# Mutating a minibinder against a DUF1236 domain-containing protein

The target is a DUF1236 domain-containing protein from Hyphomicrobiales.

Target sequence, possibly a single domain of the protein: MSRSSVRAVPNVNFAVRVGTAIPRSVSLHPLPPAILTVVPAYRGLQFILVGDDIVIIDPDTYEIVDVIPA

Starting binder sequence: MRRRLREIKRLTKKYMGLDGGRSEFLRNFDRVVDSAEVGIAAAEEGGAANEEEAADAEAAGFSLLEFYSIFLRILHHLLLRYIAEVEARRAQ

All structures, and all gains, losses and ties in binding, are computed rather than measured.

1. Here Asp56Trp keeps predicted binding steady. Asp56, in the binder's third helix, only grazes target Pro33, whereas tryptophan lies along target Pro30, Leu31, Pro32 and Pro33 and hydrogen bonds to the backbone of Pro30. Binder Phe62 also picks up target Leu49. The contacts do not explain why this broader footprint brings no benefit, and the starting design remains the incumbent, the best design so far.

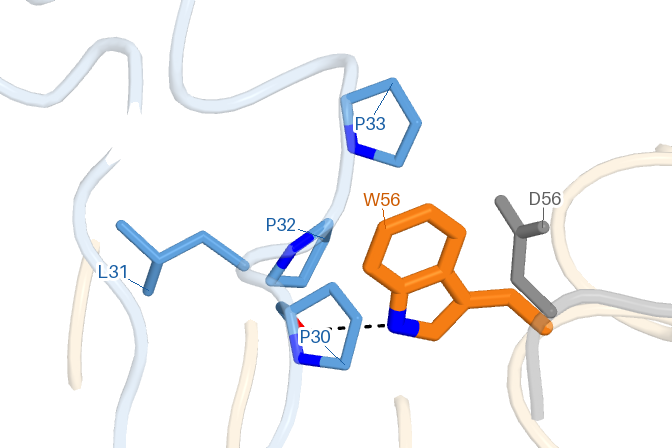
Asp56Trp is shown with the old side chain in gray, the new one in orange, and target Pro30, Leu31, Pro32 and Pro33 in blue. Only one of the repeated predictions is pictured each time, with dashes for its possible hydrogen bonds; the text counts only contacts that most of the models share.

2. When Asp56Met is introduced into the incumbent, predicted binding improves. In place of aspartate's glancing contact with target Pro33, methionine rests against Pro30, Pro32 and Pro33. A flexible, uncharged side chain plausibly suits these nonpolar rings better than a carboxylate does, although tryptophan shows that covering them is not enough. Asp56Met is carried forward.

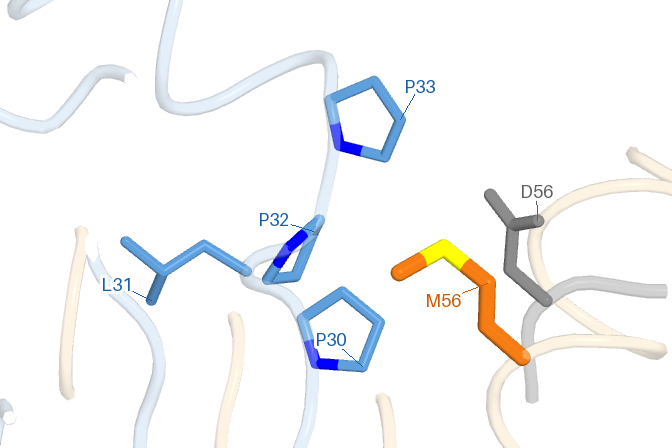
Asp56Met is shown beside target Pro30, Leu31, Pro32 and Pro33.

3. For Gly17Lys, the predicted affinity is essentially unaltered. The position lies in the binder's first helix, where neither glycine nor lysine makes lasting contact with the target. The added positive charge appears to have no partner across the interface, and the incumbent keeps Gly17.

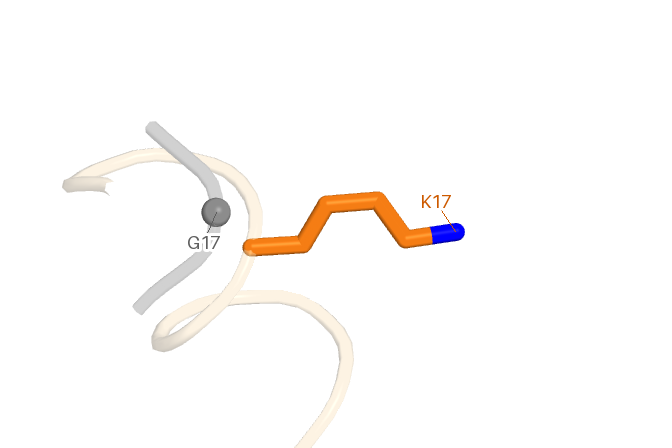
Gly17Lys is shown with no target residue close enough to be drawn.

4. The Phe62His variant has lower computed affinity than the incumbent. From a binder loop, Phe62 reaches target Arg7, His29, Phe47 and Leu49. Histidine gives these up and meets target Val6 instead, while binder His77 loses its hydrogen bond to target Asp66. The smaller, more polar ring is probably a poor substitute against the hydrophobic side chains of target Phe47 and Leu49. Phe62 stays.

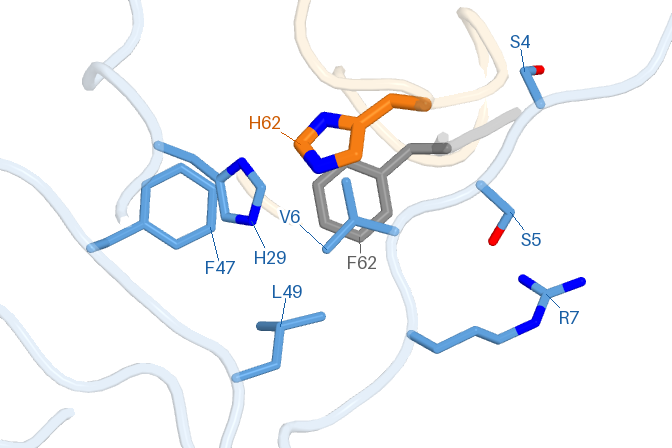
Phe62His is shown with target residues including Val6, Arg7, His29, Phe47 and Leu49.

5. Changing the binder by His77Thr has no net effect on modelled binding. His77, in the binder's fourth helix, hydrogen bonds to target Asp66 and leans on Ile68; threonine keeps only the Ile68 contact. Elsewhere, binder Asn28 and Val32 gain target Thr37, and binder Arg81 hydrogen bonds to the backbone of target Val67. Binder Ile74 and Leu78, however, lose target Ile68 and Tyr42, respectively. These shifts may offset one another, and His77 is retained.

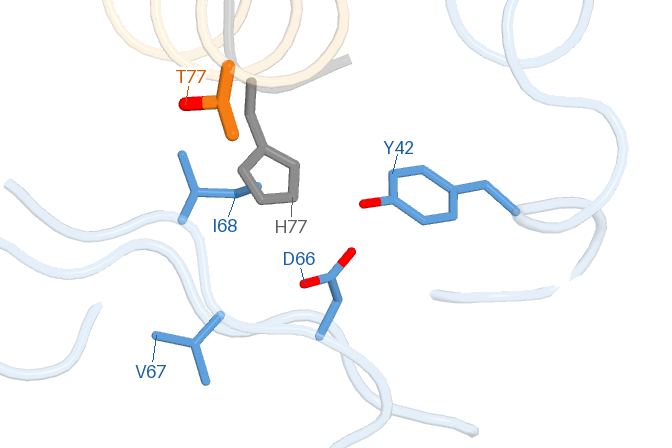
His77Thr is shown near target Tyr42, Asp66, Val67 and Ile68.

6. Here Phe71Met raises predicted binding. Phe71, in the binder's fourth helix, sits against target Pro32, Ala34 and Ile35, around the start of a target helix. Methionine keeps Pro32 and Ala34 but not Ile35, and binder Met56 loses target Pro32. Contacts alone therefore do not explain the gain, though a flexible hydrophobic chain may settle here more easily than a rigid ring. The incumbent becomes Asp56Met+Phe71Met.

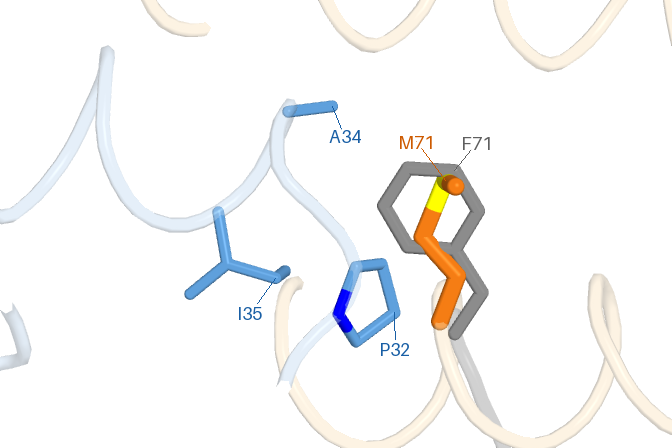
Phe71Met is shown beside target Pro32, Ala34 and Ile35.

7. When Met56Ala is introduced into the incumbent, computed binding is left essentially unchanged. Met56 touches target Pro30 and Pro33, while alanine reaches only Pro33. Binder Glu52 gains target Pro33, and binder Val32 gains target Thr37. Since a methyl group serves about as well, the earlier gain at this position may owe more to replacing aspartate without adding a bulky ring than to methionine's reach. Met56 stays.

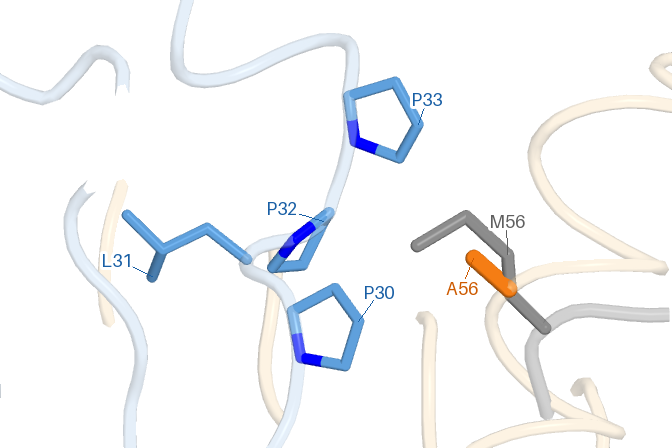
Met56Ala is shown alongside target Pro30, Leu31, Pro32 and Pro33.

8. For Met71Asn, the predicted affinity is compromised. Methionine contacts target Pro32 and Ala34, but asparagine holds only Pro32, and a new contact between binder Val32 and target Thr37 does not make up the difference. A short polar amide is likely a poor match for this nonpolar patch, since shielding it from water is costly without a hydrogen bond in return. The incumbent keeps Met71.

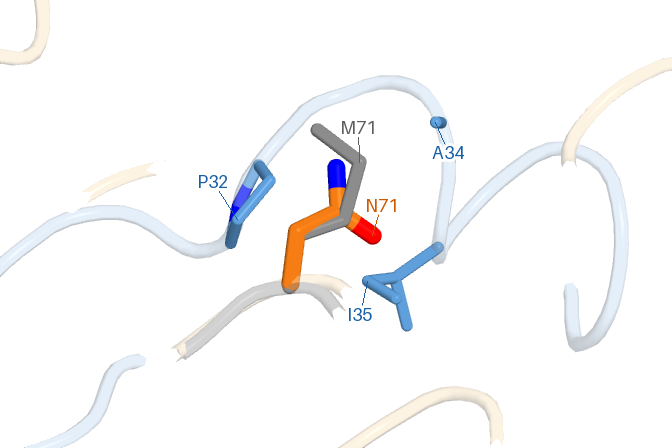
Met71Asn is shown with target Pro32, Ala34 and Ile35.

9. The Asp30Glu variant is similar to the incumbent in computed affinity. This mutation in the binder's second helix preserves the negative charge and lengthens the side chain by one carbon. Neither residue engages the target consistently, which fits the neutral result, and Asp30 remains.

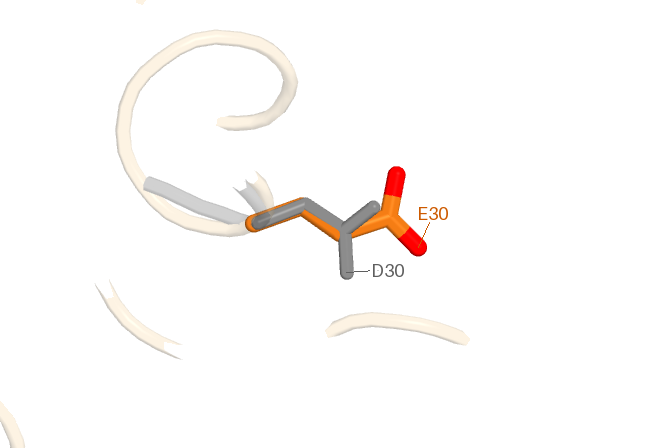
Asp30Glu is shown with no target residue near enough to appear.

10. Changing the binder by Phe25Asn impairs modelled binding. Phe25, in the binder's second helix, lays its ring against Val38 on a target helix, whereas asparagine only brushes that residue. The short amide seems to surrender the hydrophobic contact without reaching anything that could replace it. The mutation is not kept.

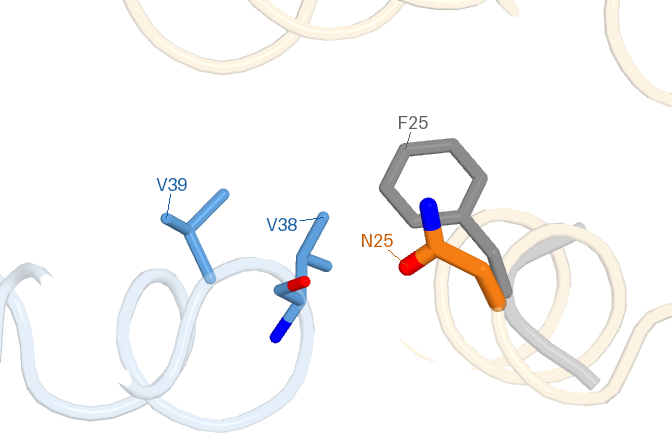
Phe25Asn is shown near target Val38 and Val39.

11. Here Ile70Met lowers predicted binding. Ile70, in the binder's fourth helix, fits against Phe47, Leu49 and Ile54 on the target's strands. Methionine trades Leu49 for target Pro32, which binder Met56 also regains. Meanwhile, binder Phe62 loses target His29, and the hydrogen bond from binder His77 to target Asp66 disappears. Both side chains are hydrophobic, so isoleucine's branched shape probably matters here. Ile70 stays.

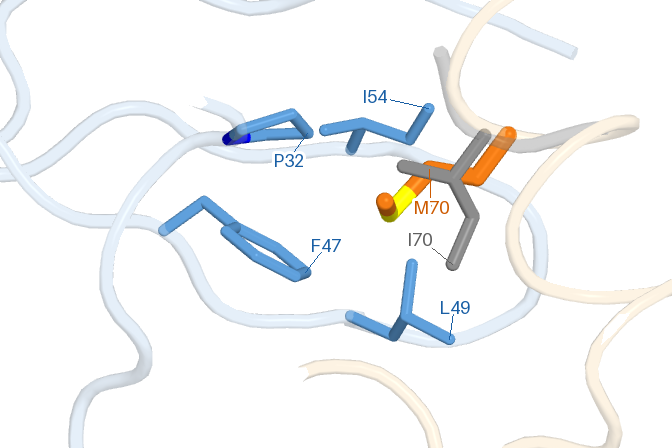
Ile70Met is shown among target Pro32, Phe47, Leu49 and Ile54.

12. When Leu78Ala is introduced into the incumbent, predicted binding improves. Leu78, in the binder's fourth helix, contacts target Val39 and Tyr42, while alanine merely skims Val38 and Val39. Its neighbors gain, however: binder Met71 now meets target Ile35, and binder Ile74 meets target Tyr42. Trimming the side chain may let the rest of the helix seat more snugly. The incumbent becomes Asp56Met+Phe71Met+Leu78Ala.

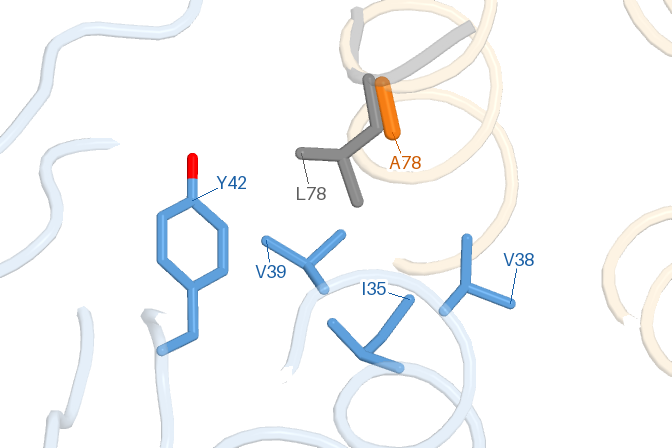
Leu78Ala is shown with target Ile35, Val38, Val39 and Tyr42.

13. For Arg73Met, the expected affinity is about the same. Arg73, in the binder's fourth helix, hydrogen bonds to the backbone of target Asp52 and lies against Ile54. Methionine loses that bond, keeps Ile54 and adds target Ala70. The extra nonpolar contact may compensate for the missing polar one. The incumbent retains Arg73.

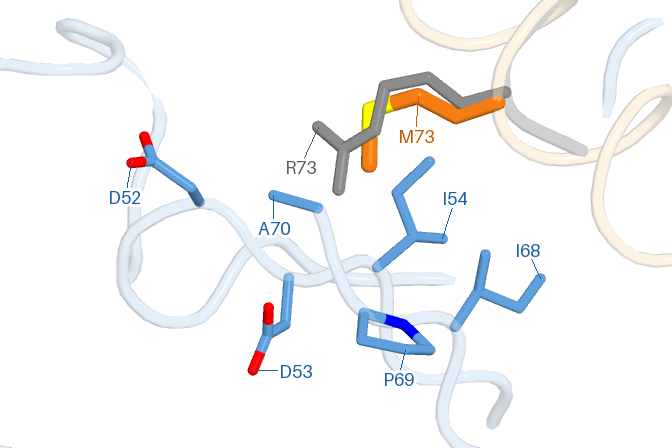
Arg73Met is shown with target residues including Asp52, Ile54 and Ala70.

14. The Glu52Ser variant roughly matches the incumbent in computed affinity. Neither glutamate nor serine holds a persistent target contact from this site in the binder's third helix. Its charge and length seem to matter little to the interface, and Glu52 is left in place.

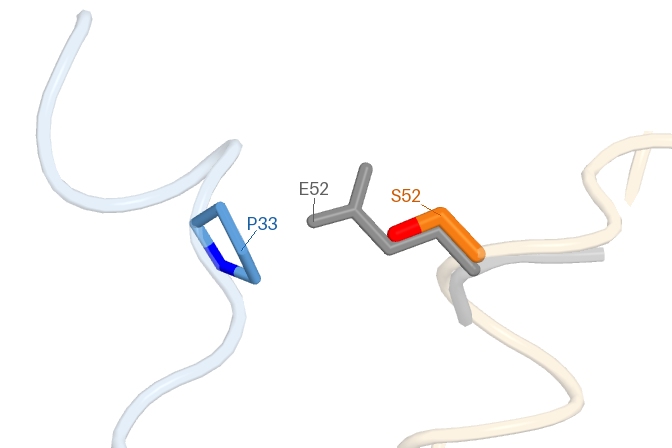
Glu52Ser is shown with target Pro33.

15. Changing the binder by Phe25Gln has no net effect on predicted binding. The ring's contact with target Val38 gives way to a hydrogen bond to that residue's backbone, and binder Asn28 and Val32 both gain target Thr37. Glutamine is one carbon longer than asparagine, which may be why it finds a compensating bond where the shorter amide does not. Phe25 stays.

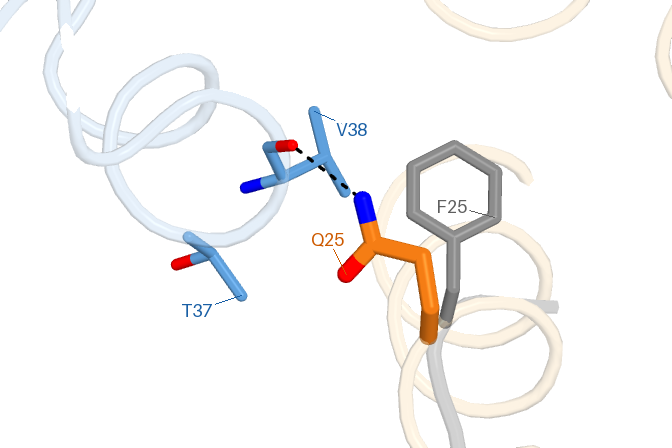
Phe25Gln is shown beside target Thr37 and Val38.

16. Here Phe67Leu keeps modelled binding steady. From the binder's fourth helix, leucine rests on target Pro32 as phenylalanine does. Binder Val32 gains target Thr37 and binder Met56 gains target Leu31, while binder Met71 loses target Ile35. An aliphatic side chain apparently covers the proline about as well as an aromatic one. The incumbent is unchanged.

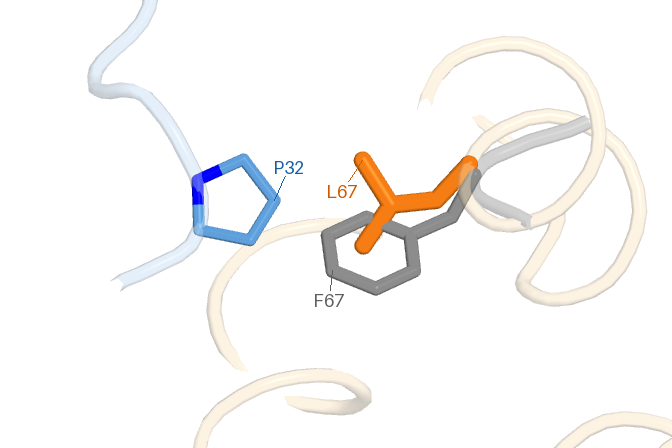
Phe67Leu is shown next to target Pro32.

17. When Phe67Asn is introduced into the incumbent, predicted binding weakens. Unlike phenylalanine, asparagine scarcely reaches target Pro32. Binder Ala60 also loses target His29 and binder Ile70 loses target Leu49, although binder Val32 gains target Thr37. Together with the leucine variant, this suggests that the position needs hydrophobic bulk, which may also help seat nearby residues. Phe67 is retained.

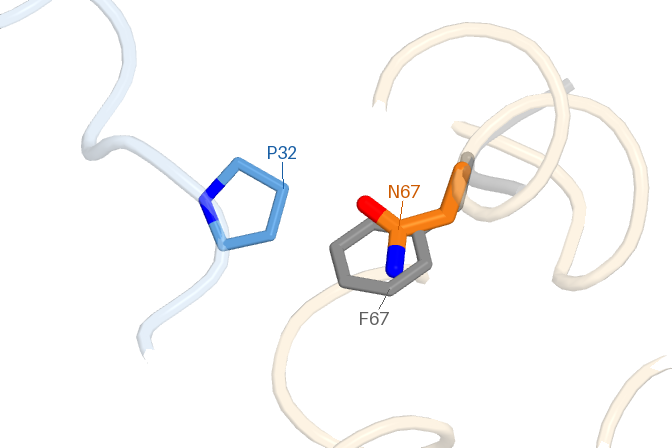
Phe67Asn is shown with target Pro32.

18. For Ile70Pro, the computed affinity is compromised. Isoleucine's close fit with target Phe47, Leu49 and Ile54 dwindles to faint contact with Phe47 and Ile54. Binder Ala60 loses target His29, while binder Phe62 gains target Val6. Proline has less reach and lacks the backbone amide hydrogen that helices use for hydrogen bonding, so it may both underfill the site and distort the fourth helix. Ile70 stays.

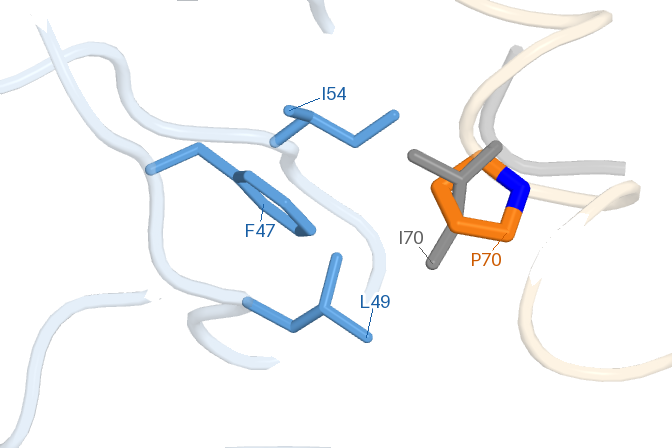
Ile70Pro is shown near target Phe47, Leu49 and Ile54.

19. The Asn28Leu variant is similar to the incumbent in predicted affinity. At this position in the binder's second helix, both residues make only marginal contact with target Thr37 and Val38, and binder Val32 shifts from target Val38 to Thr37. The site seems too peripheral for added hydrophobicity to pay off, and Asn28 remains.

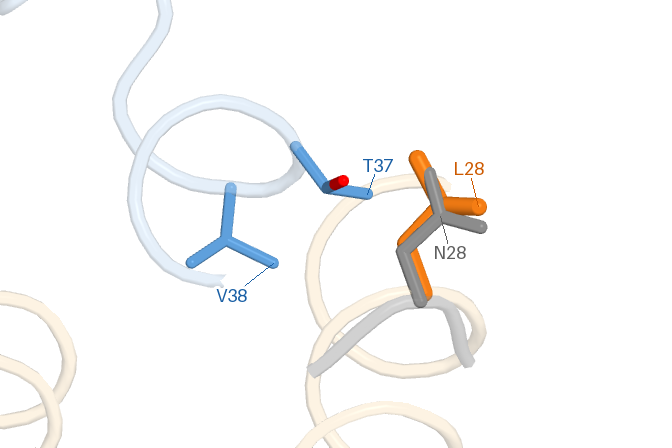
Asn28Leu is shown alongside target Thr37 and Val38.

The best design overall is Asp56Met+Phe71Met+Leu78Ala. It is predicted to bind far better than the starting design, and its interface is modelled with confidence.

Final binder sequence: MRRRLREIKRLTKKYMGLDGGRSEFLRNFDRVVDSAEVGIAAAEEGGAANEEEAAMAEAAGFSLLEFYSIMLRILHHALLRYIAEVEARRAQ

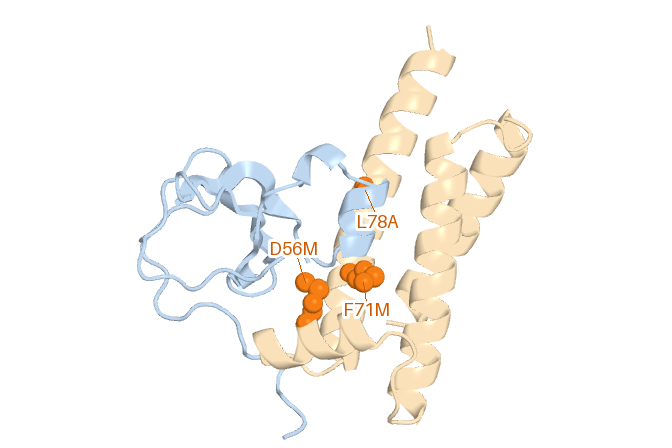
The whole final complex is shown with the target in pale blue, the binder in pale orange, and the mutated side chains Met56, Met71 and Ala78 as orange spheres.

The predictions favor a largely hydrophobic binder surface whose side chains are sized to fit. Binder Phe62 and Ile70 cover the target's strands around Phe47 and Leu49, where a nonpolar ring and a branched aliphatic chain, respectively, fare best among the residues tried. Around target Pro32, binder position 67 favors phenylalanine or leucine, and position 71 favors flexible methionine. Binder position 56, facing target Pro33, does well with methionine or alanine. A small residue is favored at binder position 78, possibly because it helps binder Met71 and Ile74 reach target Ile35 and Tyr42.

Binder Phe25, Phe29, Val32 and Leu75 gather around target Val38, and position 25 also accepts a glutamine that bonds to the target backbone. The hydrogen bonds from binder positions 73 and 77 appear replaceable, while the salt bridge from binder Arg81 to target Asp66 is present in the final model but untested by mutation.

The predictions argue against asparagine at binder positions 25, 67 and 71, histidine at 62, and methionine or proline at 70. They show no benefit from the mutations at the outlying positions 17, 28, 30 and 52, and they give no reason to prefer a larger side chain simply because it touches more of the target.